User: The target is a DUF503 domain-containing protein from Alkalibaculum.

Target sequence: MVALICQVEMRIQDATTLKEKRSVVKSIIERTKKKHFISIIESDFQDFWQKSQLSFAFCSLNLKDADKKLNNILDYIESNPYIEVYDIQREEVHL

Starting binder: SNLSLKEAIKRINEGTKIFKKSGYKNEEAKKELGDIAKFLLENSKDKKVRKQAKAALEEYEKDPKIFYHALLSLNHEARKAAAQ

This is the structural model for those sequences.
């Protein structure tokens, strides 16, 4: 069994107010949580209108499956045309 | 004469933008990114940089999106190593 803890930094293109940014980020978090059944939060840059850090975690049977799920989650997040993921940090725990 | 860690970070940042914008189809950018990952695997003193470089190279011929995401993780570790 492996657990991944991931932090991604992303740009929110075309956000001109903090209210717009927070609405976009909230939508991404709720949709990604429901689609992939993961724990996910905004973990930094809450007061920045054009960037956000999302942190998420999940379990998989092995690292190969965890990498596939990570890629599917990233593809889902980036399917929003206003979003660019530009940094990915990951940590893995094997039990 | 060899690629510095800071220059590798710069080239990965530029190359990943080009690669993504082409829909992961720009073969010249892909080759350059692979060469940089190989250089980091062979020459970096940082274990996490070497591990992420190896992970990216394992995906080089398989899935271009996974290769791209692995390069973002590699560049994260490279920036962290450069700041120490």
């Amino acid at each position: 069994m492996v657990a991944l803890i991931c932090q991604v930094e992303m740009r929110i293109q075309d956000a001109t107010t903090l209210k717009e940014k927070r609405s976009v980020v909230k939508s991404i978090i709720e949709r990604t949580k429901k689609k992939h059944f993961i724990s996910i939060i905004e973990s930094d840059f809450q007061d920045f209108w054009q960037k956000s850090q999302l942190s998420f975690a999940f379990c998989s049977l092995n690292l190969k499956d965890a990498d596939k799920k990570l890629n599917n989650i990233l593809d889902y997040i980036e399917s929003n045309p206003y979003i660019e993921v530009y940094d990915i940090q990951r940590e893995e725990v094997h039990l | 004469s060899n690629l510095s860690l800071k220059e590798a970070i710069k080239r990965i940042n530029e190359g990943t933008k080009i690669f993504k914008k082409s829909g992961y189809k720009n073969e010249e950018a892909k080759k350059e990114l692979g060469d940089i990952a190989k250089f980091l695997l062979e020459n970096s003193k940082d274990k996490k940089v070497r591990k992420q470089a190896k992970a990216a190279l394992e995906e080089y011929e398989k899935d271009p999106k996974i290769f791209y995401h692995a390069l973002l993780s590699l560049n994260h570790e490279a920036r962290k190593a450069a700041a120490q």

Reply: All structures and binding effects here are a prediction model's presumably reasonable guesses, and none is measured.

User: What does Lys20Arg do to the binder?

Reply: It is predicted to weaken binding, so the starting design remains the baseline. Lys20, in the binder's first helix, forms a salt bridge with target Glu78. Arginine keeps the charge, but the variant cannot be placed reliably on the target, leaving the cause unclear.

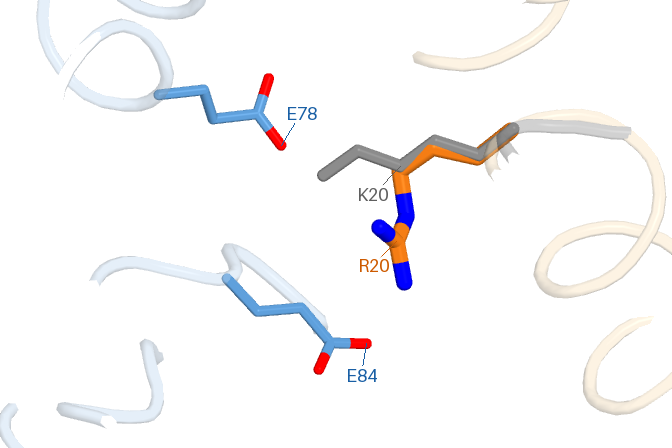
Lys20Arg overlaid on the earlier design's pose near target Glu78 and Glu84, with the old side chain gray, the new one orange and target residues blue. These views use one predicted model apiece and draw its polar contacts as dashes; the discussion ignores those that don't recur across predictions.

User: And Ser73Leu, in the fourth helix?

Reply: Predicted binding is essentially unchanged, and serine stays. Where serine only grazes target Ile88 and Arg90, leucine rests against both and Gln89. Binder Tyr68 also gains a hydrogen bond to the backbone of target Val85, yet the added contact brings no clear benefit.

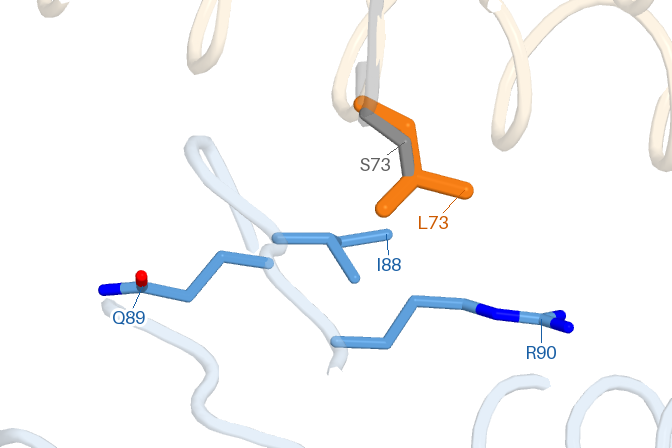
Ser73Leu beside target Ile88, Gln89 and Arg90.

User: How does Lys65Leu fare?

Reply: This variant is a poorer predicted binder and is dropped. Lys65, in the fourth helix, just brushes target Asp75, while leucine presses against it. A greasy group probably suits that acidic neighbour less well than a positive charge does.

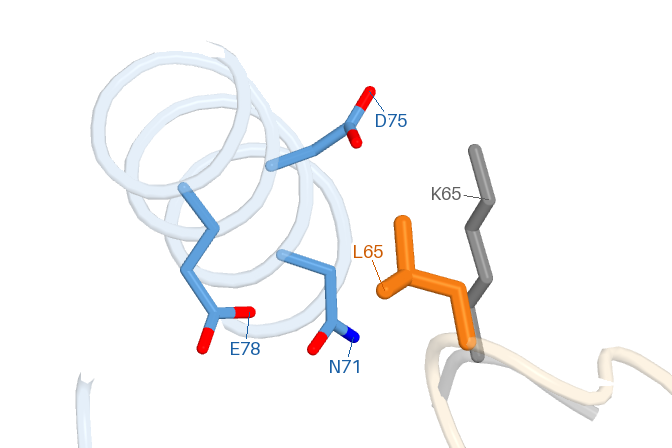
Lys65Leu with target Asn71, Asp75 and Glu78.

User: What about His76Gln, further along that helix?

Reply: It is predicted to weaken binding sharply, so histidine stays. His76 hydrogen-bonds to target Asp87 and Gln89 and lies against the strand from Asp87 through Gln89. The variant has no dependable bound arrangement. Glutamine can also hydrogen-bond, which suggests that the ring's shape matters.

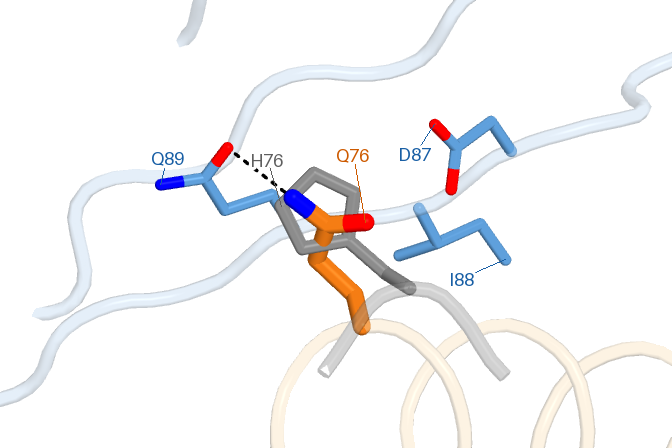
His76Gln with target Asp87, Ile88 and Gln89.

User: What happens with Ile66Tyr?

Reply: Predicted binding holds about level, and the baseline stands. Both side chains lean from the fourth helix onto Asn71 in the target's helix, and the larger ring finds no new partner.

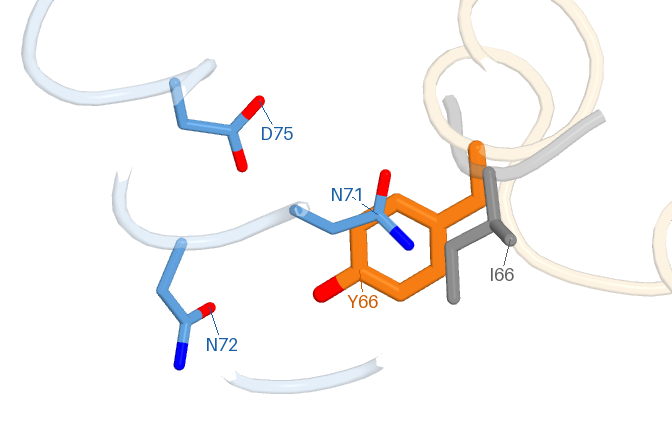
Ile66Tyr near target Asn71, Asn72 and Asp75.

User: And Gln52Phe, in the third helix?

Reply: This is a better predicted binder and becomes the baseline. Glutamine hardly reaches target Arg90, whereas phenylalanine lies against it. An aromatic face can pair well with arginine's flat, positively charged end, a plausible source of the gain.

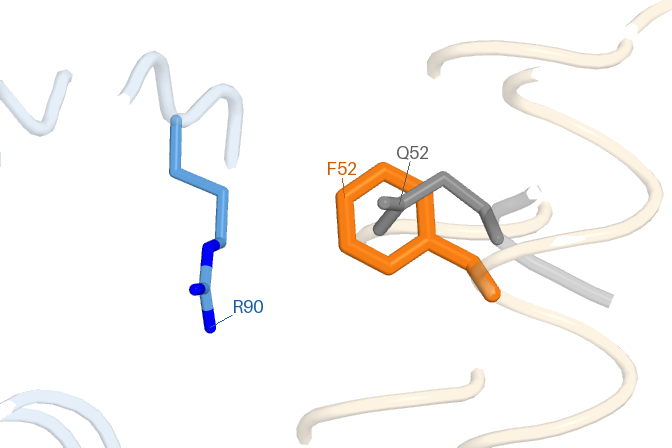
Gln52Phe beside target Arg90.

User: What does Arg79Tyr do?

Reply: The substitution is predicted to weaken binding greatly and is discarded. Arg79, in the fourth helix, makes a salt bridge with target Asp87. Neutral tyrosine cannot replace that pairing, which may be why the variant's position on the target becomes uncertain.

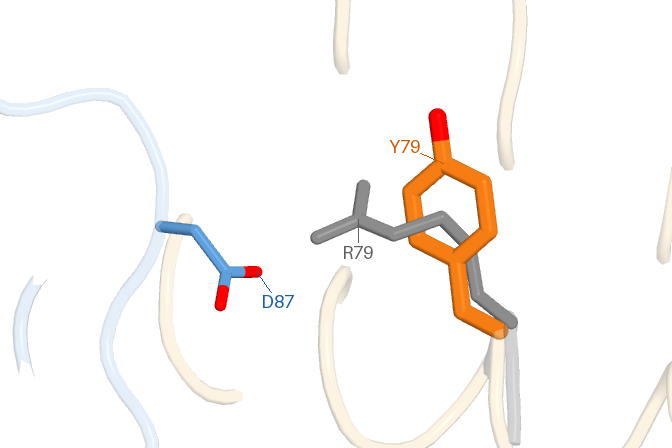
Arg79Tyr overlaid on the earlier design's pose near target Asp87.

User: How about Lys17Gln?

Reply: It makes little predicted difference, and lysine is retained. Neither residue at this first-helix position keeps a consistent contact with the target, so the charge seems dispensable.

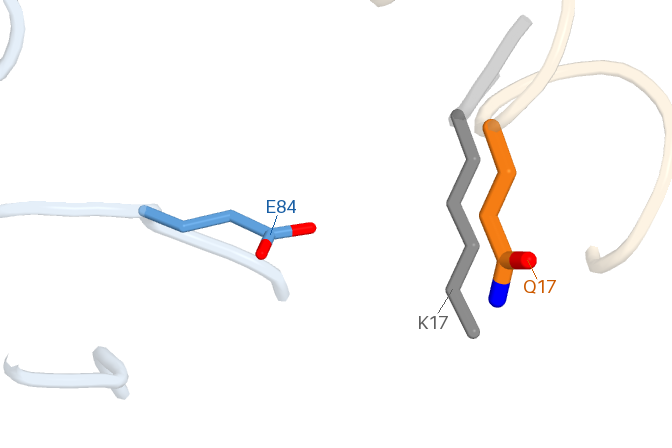
Lys17Gln near target Glu84.

User: What comes of Leu72His?

Reply: The result is a much poorer predicted binder, so leucine stays. From the fourth helix, Leu72 nestles against target Val85, Tyr86 and Ile88. Histidine still touches Tyr86 and Ile88 and adds hydrogen bonds to the backbone of Val85 and Tyr86. These apparently fail to repay the cost of putting a polar ring on a hydrophobic patch.

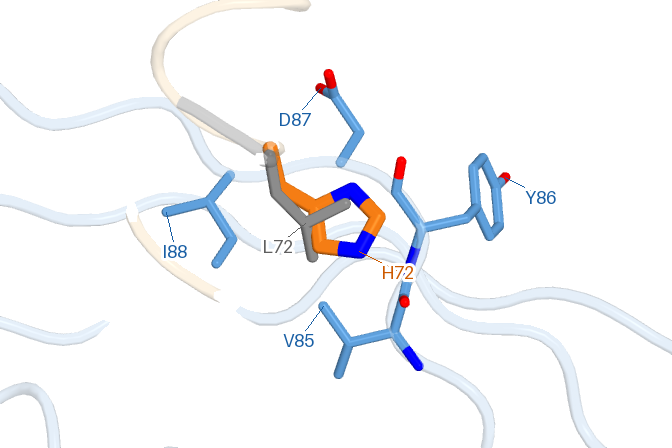
Leu72His with target Val85, Tyr86, Asp87 and Ile88.

User: And Tyr68Arg, a helical turn earlier?

Reply: It is predicted to strengthen binding greatly, making this the new baseline. Tyrosine only skims target Glu78 and Val85. Arginine forms a salt bridge with Glu78 and a hydrogen bond to the Val85 backbone, while binder Lys20 gives up its own bridge to Glu78. Arginine's long reach and broad charged tip seem to let it engage the target's helix and strand together.

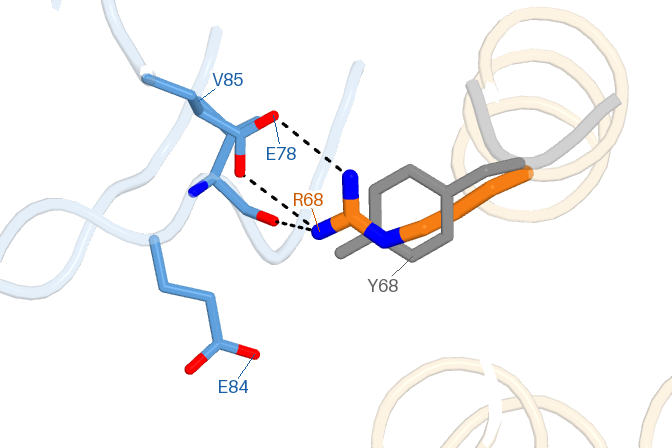
Tyr68Arg with target Glu78, Glu84 and Val85.

User: What if that position then changes by Arg68Ser?

Reply: That gives a far poorer predicted binder, and arginine is kept. Short, neutral serine holds neither target Glu78 nor Val85. Binder Lys20 recovers its bridge to Glu78, but this appears to be an inadequate replacement.

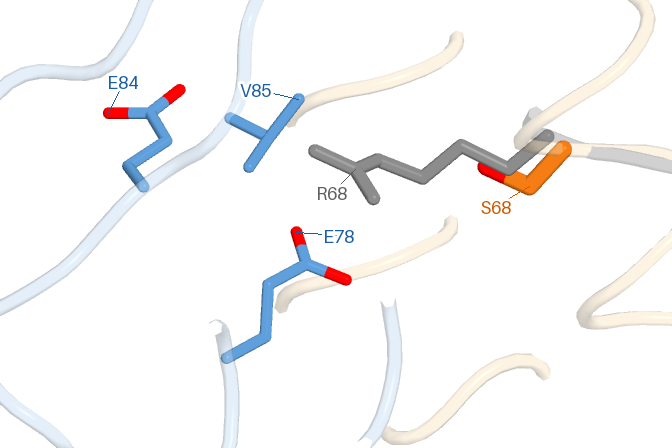
Arg68Ser with target Glu78, Glu84 and Val85.

User: How does Lys17Asp+His76Lys fare?

Reply: The pair is predicted to weaken binding severely and is set aside. In this baseline Lys17 sits near the positive target Arg11, and aspartate swaps that for another like-charged neighbour, target Glu84. Lys76 bridges to target Asp87 and still touches Ile88 and Gln89, but lacks histidine's hydrogen bond to Gln89.

Binder Arg68 and Lys80 gain salt bridges to target Glu84 and Glu91 respectively, while binder His69 loses its bond to target Asn71. Losing His76 is a likely cause, given the glutamine variant, though Asp17 may contribute.

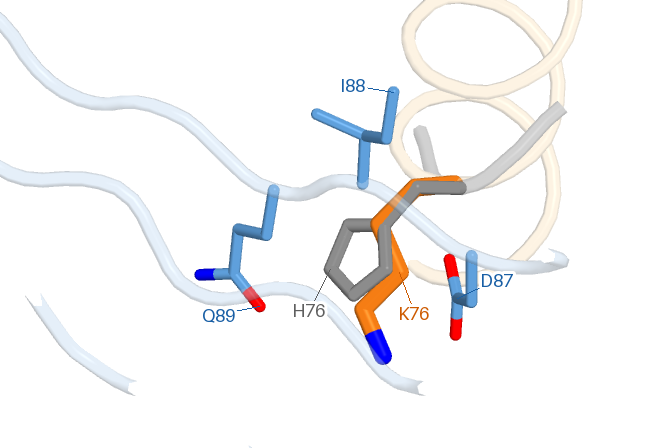
His76Lys with target Asp87, Ile88 and Gln89.

User: What about Ala29Val+Ile66Ala?

Reply: Together they make a better predicted binder, and both enter the baseline. Position 29, in the second helix, has no lasting target contact before or after. Ala66 retains only a light touch on target Asn71, and binder Lys65 now settles against target Asp75. Less bulk at 66 might allow that, but neither substitution can be credited alone.

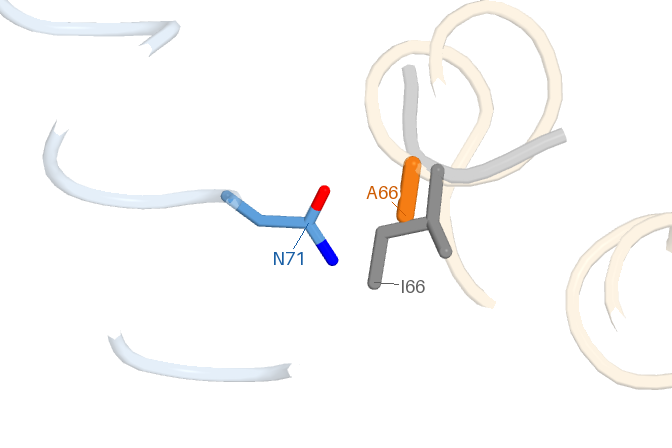
Ile66Ala beside target Asn71.

User: And Lys51Gly+Lys65Leu?

Reply: This combination is predicted to weaken binding, so both lysines remain. Glycine removes the third helix's salt bridge to target Glu92 and generally makes helices less stable. Leu65 touches target Asp75 as lysine does, but without the complementary charge. Lys65Leu is unfavorable alone in the starting design, so the share due to Gly51 is uncertain.

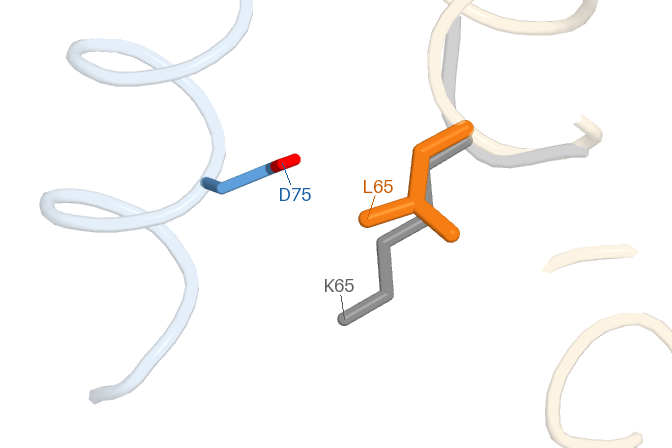
Lys65Leu beside target Asp75.

User: What does Phe52Lys+His69Arg do?

Reply: It yields a much poorer predicted binder and is not kept. Lys52 puts a positive charge beside target Arg90 in place of the aromatic contact. His69, in the fourth helix, hydrogen-bonds to target Asn71 and Glu78 and rests on Leu74 and Ile88. Arginine keeps the hydrophobic contacts and bridges to Asp75 and Glu78, but loses the Asn71 bond.

Binder Lys48, Lys51 and Lys65 also let go of target Glu91, Glu92 and Asp75 respectively. Repulsion at 52, a poor fit at 69, or both could be responsible.

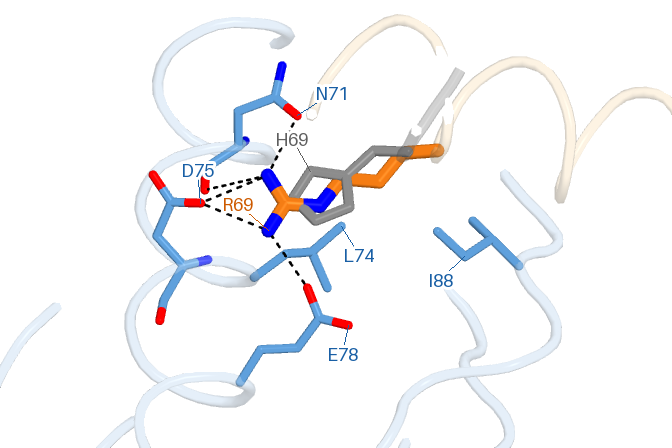
His69Arg with target Asn71, Leu74, Asp75, Glu78 and Ile88.

User: How about Leu72Ile+Ser73Gln?

Reply: Predicted binding scarcely moves, and the baseline is unchanged. Ile72 keeps target Tyr86 and Ile88 while trading Val85 for Asp87. Gln73 lies against target Ile88 and hydrogen-bonds to Arg90, and binder Glu77 no longer sits near the like-charged target Glu91. Another aliphatic residue seems tolerable at 72, although the substitutions could be offsetting each other.

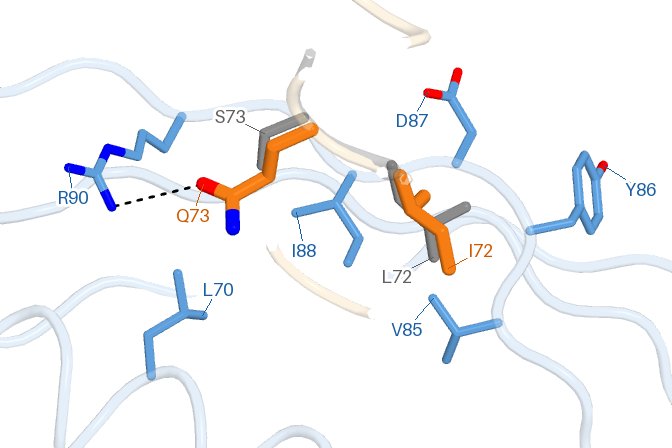
Leu72Ile+Ser73Gln with target Leu70, Val85, Tyr86, Asp87, Ile88 and Arg90.

User: What happens with Lys48Arg+Phe52Trp?

Reply: This variant is a poorer predicted binder, so neither substitution carries forward. Arg48 preserves the third helix's bridge to target Glu91 and adds a hydrogen bond to the Arg90 backbone. Trp52 lies on Arg90 as phenylalanine does. Binder Glu77 is no longer close to Glu91, but binder His69 loses its bond to target Glu78. The bulkier pair may nudge the fourth helix out of its best fit.

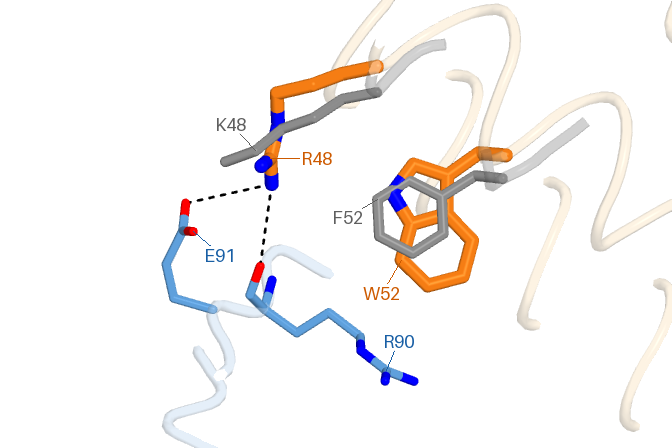
Lys48Arg+Phe52Trp with target Arg90 and Glu91.

User: And His69Val+His76Met?

Reply: These are predicted to weaken binding markedly, and both histidines stay. Val69 touches only target Leu74, losing Ile88 and the hydrogen bonds to Asn71 and Glu78. Met76 covers the same target residues as histidine without its hydrogen bonds. Binder Lys65 gains a bridge to target Asp75 and binder Glu77 escapes target Glu91, but the lost polar bonds probably outweigh those changes.

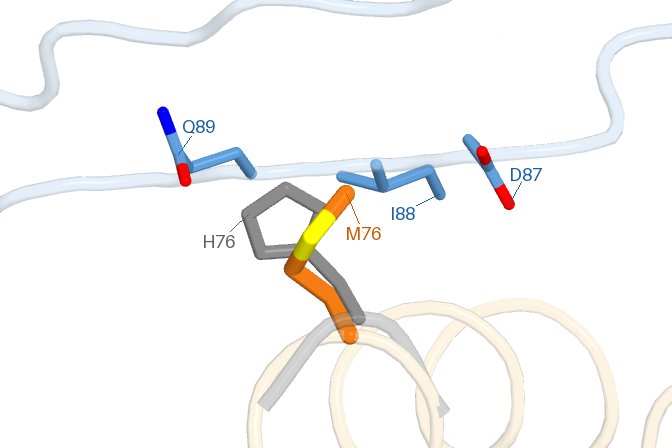
His76Met with target Asp87, Ile88 and Gln89.

User: What does Lys17Tyr do?

Reply: Binding is predicted to stay much the same, so the baseline holds. Tyrosine removes the positive charge near target Arg11 and rests on target Glu84, while binder Lys65 loses contact with target Asp75. As with glutamine, a neutral residue here seems to matter little.

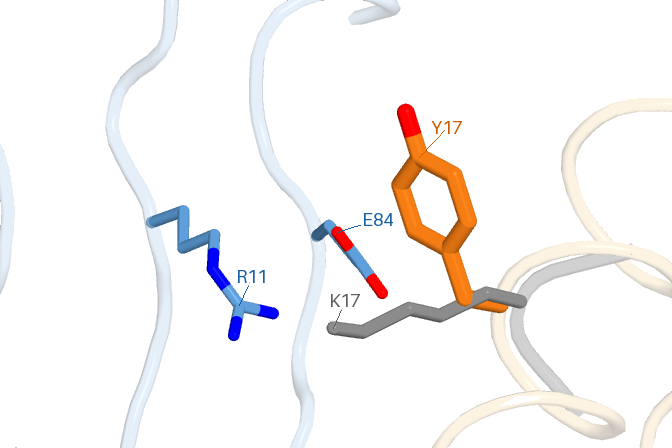
Lys17Tyr with target Arg11 and Glu84.

User: Which design comes out best, and what does this target want?

Reply: The best carries Ala29Val+Gln52Phe+Ile66Ala+Tyr68Arg. It is a far better predicted binder than the start, with a confidently modelled interface.

Final binder: SNLSLKEAIKRINEGTKIFKKSGYKNEEVKKELGDIAKFLLENSKDKKVRKFAKAALEEYEKDPKAFRHALLSLNHEARKAAAQ

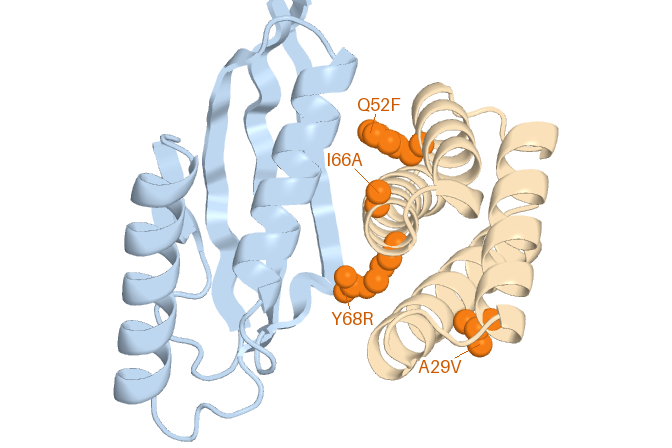
The final complex, with the target pale blue, the binder pale orange and side chains that differ from the start as orange spheres.

The predictions favor an interface carried by the binder's fourth helix. They favor arginine at 68 for target Glu78 and the Val85 backbone, an aliphatic residue at 72 for the patch around target Tyr86 and Ile88, and arginine at 79 for target Asp87. Histidine at 76 combines close fit with hydrogen bonds to target Asp87 and Gln89. Histidine at 69 appears to do likewise at target Asn71 and Glu78, though it is never changed alone.

Around that core, the favored binder has phenylalanine at 52 against target Arg90, and lysines at 48, 51 and 65 facing target Glu91, Glu92 and Asp75. Binder positions 17, 66 and 73 look more forgiving.

The predictions argue against a polar ring at 72, leucine at 65, arginine at 20, losing the charge at 68 or 79, and replacing either histidine. A positive charge beside target Arg90 is also suspect. Extra salt bridges or hydrogen bonds do not appear to make up for disturbing the core.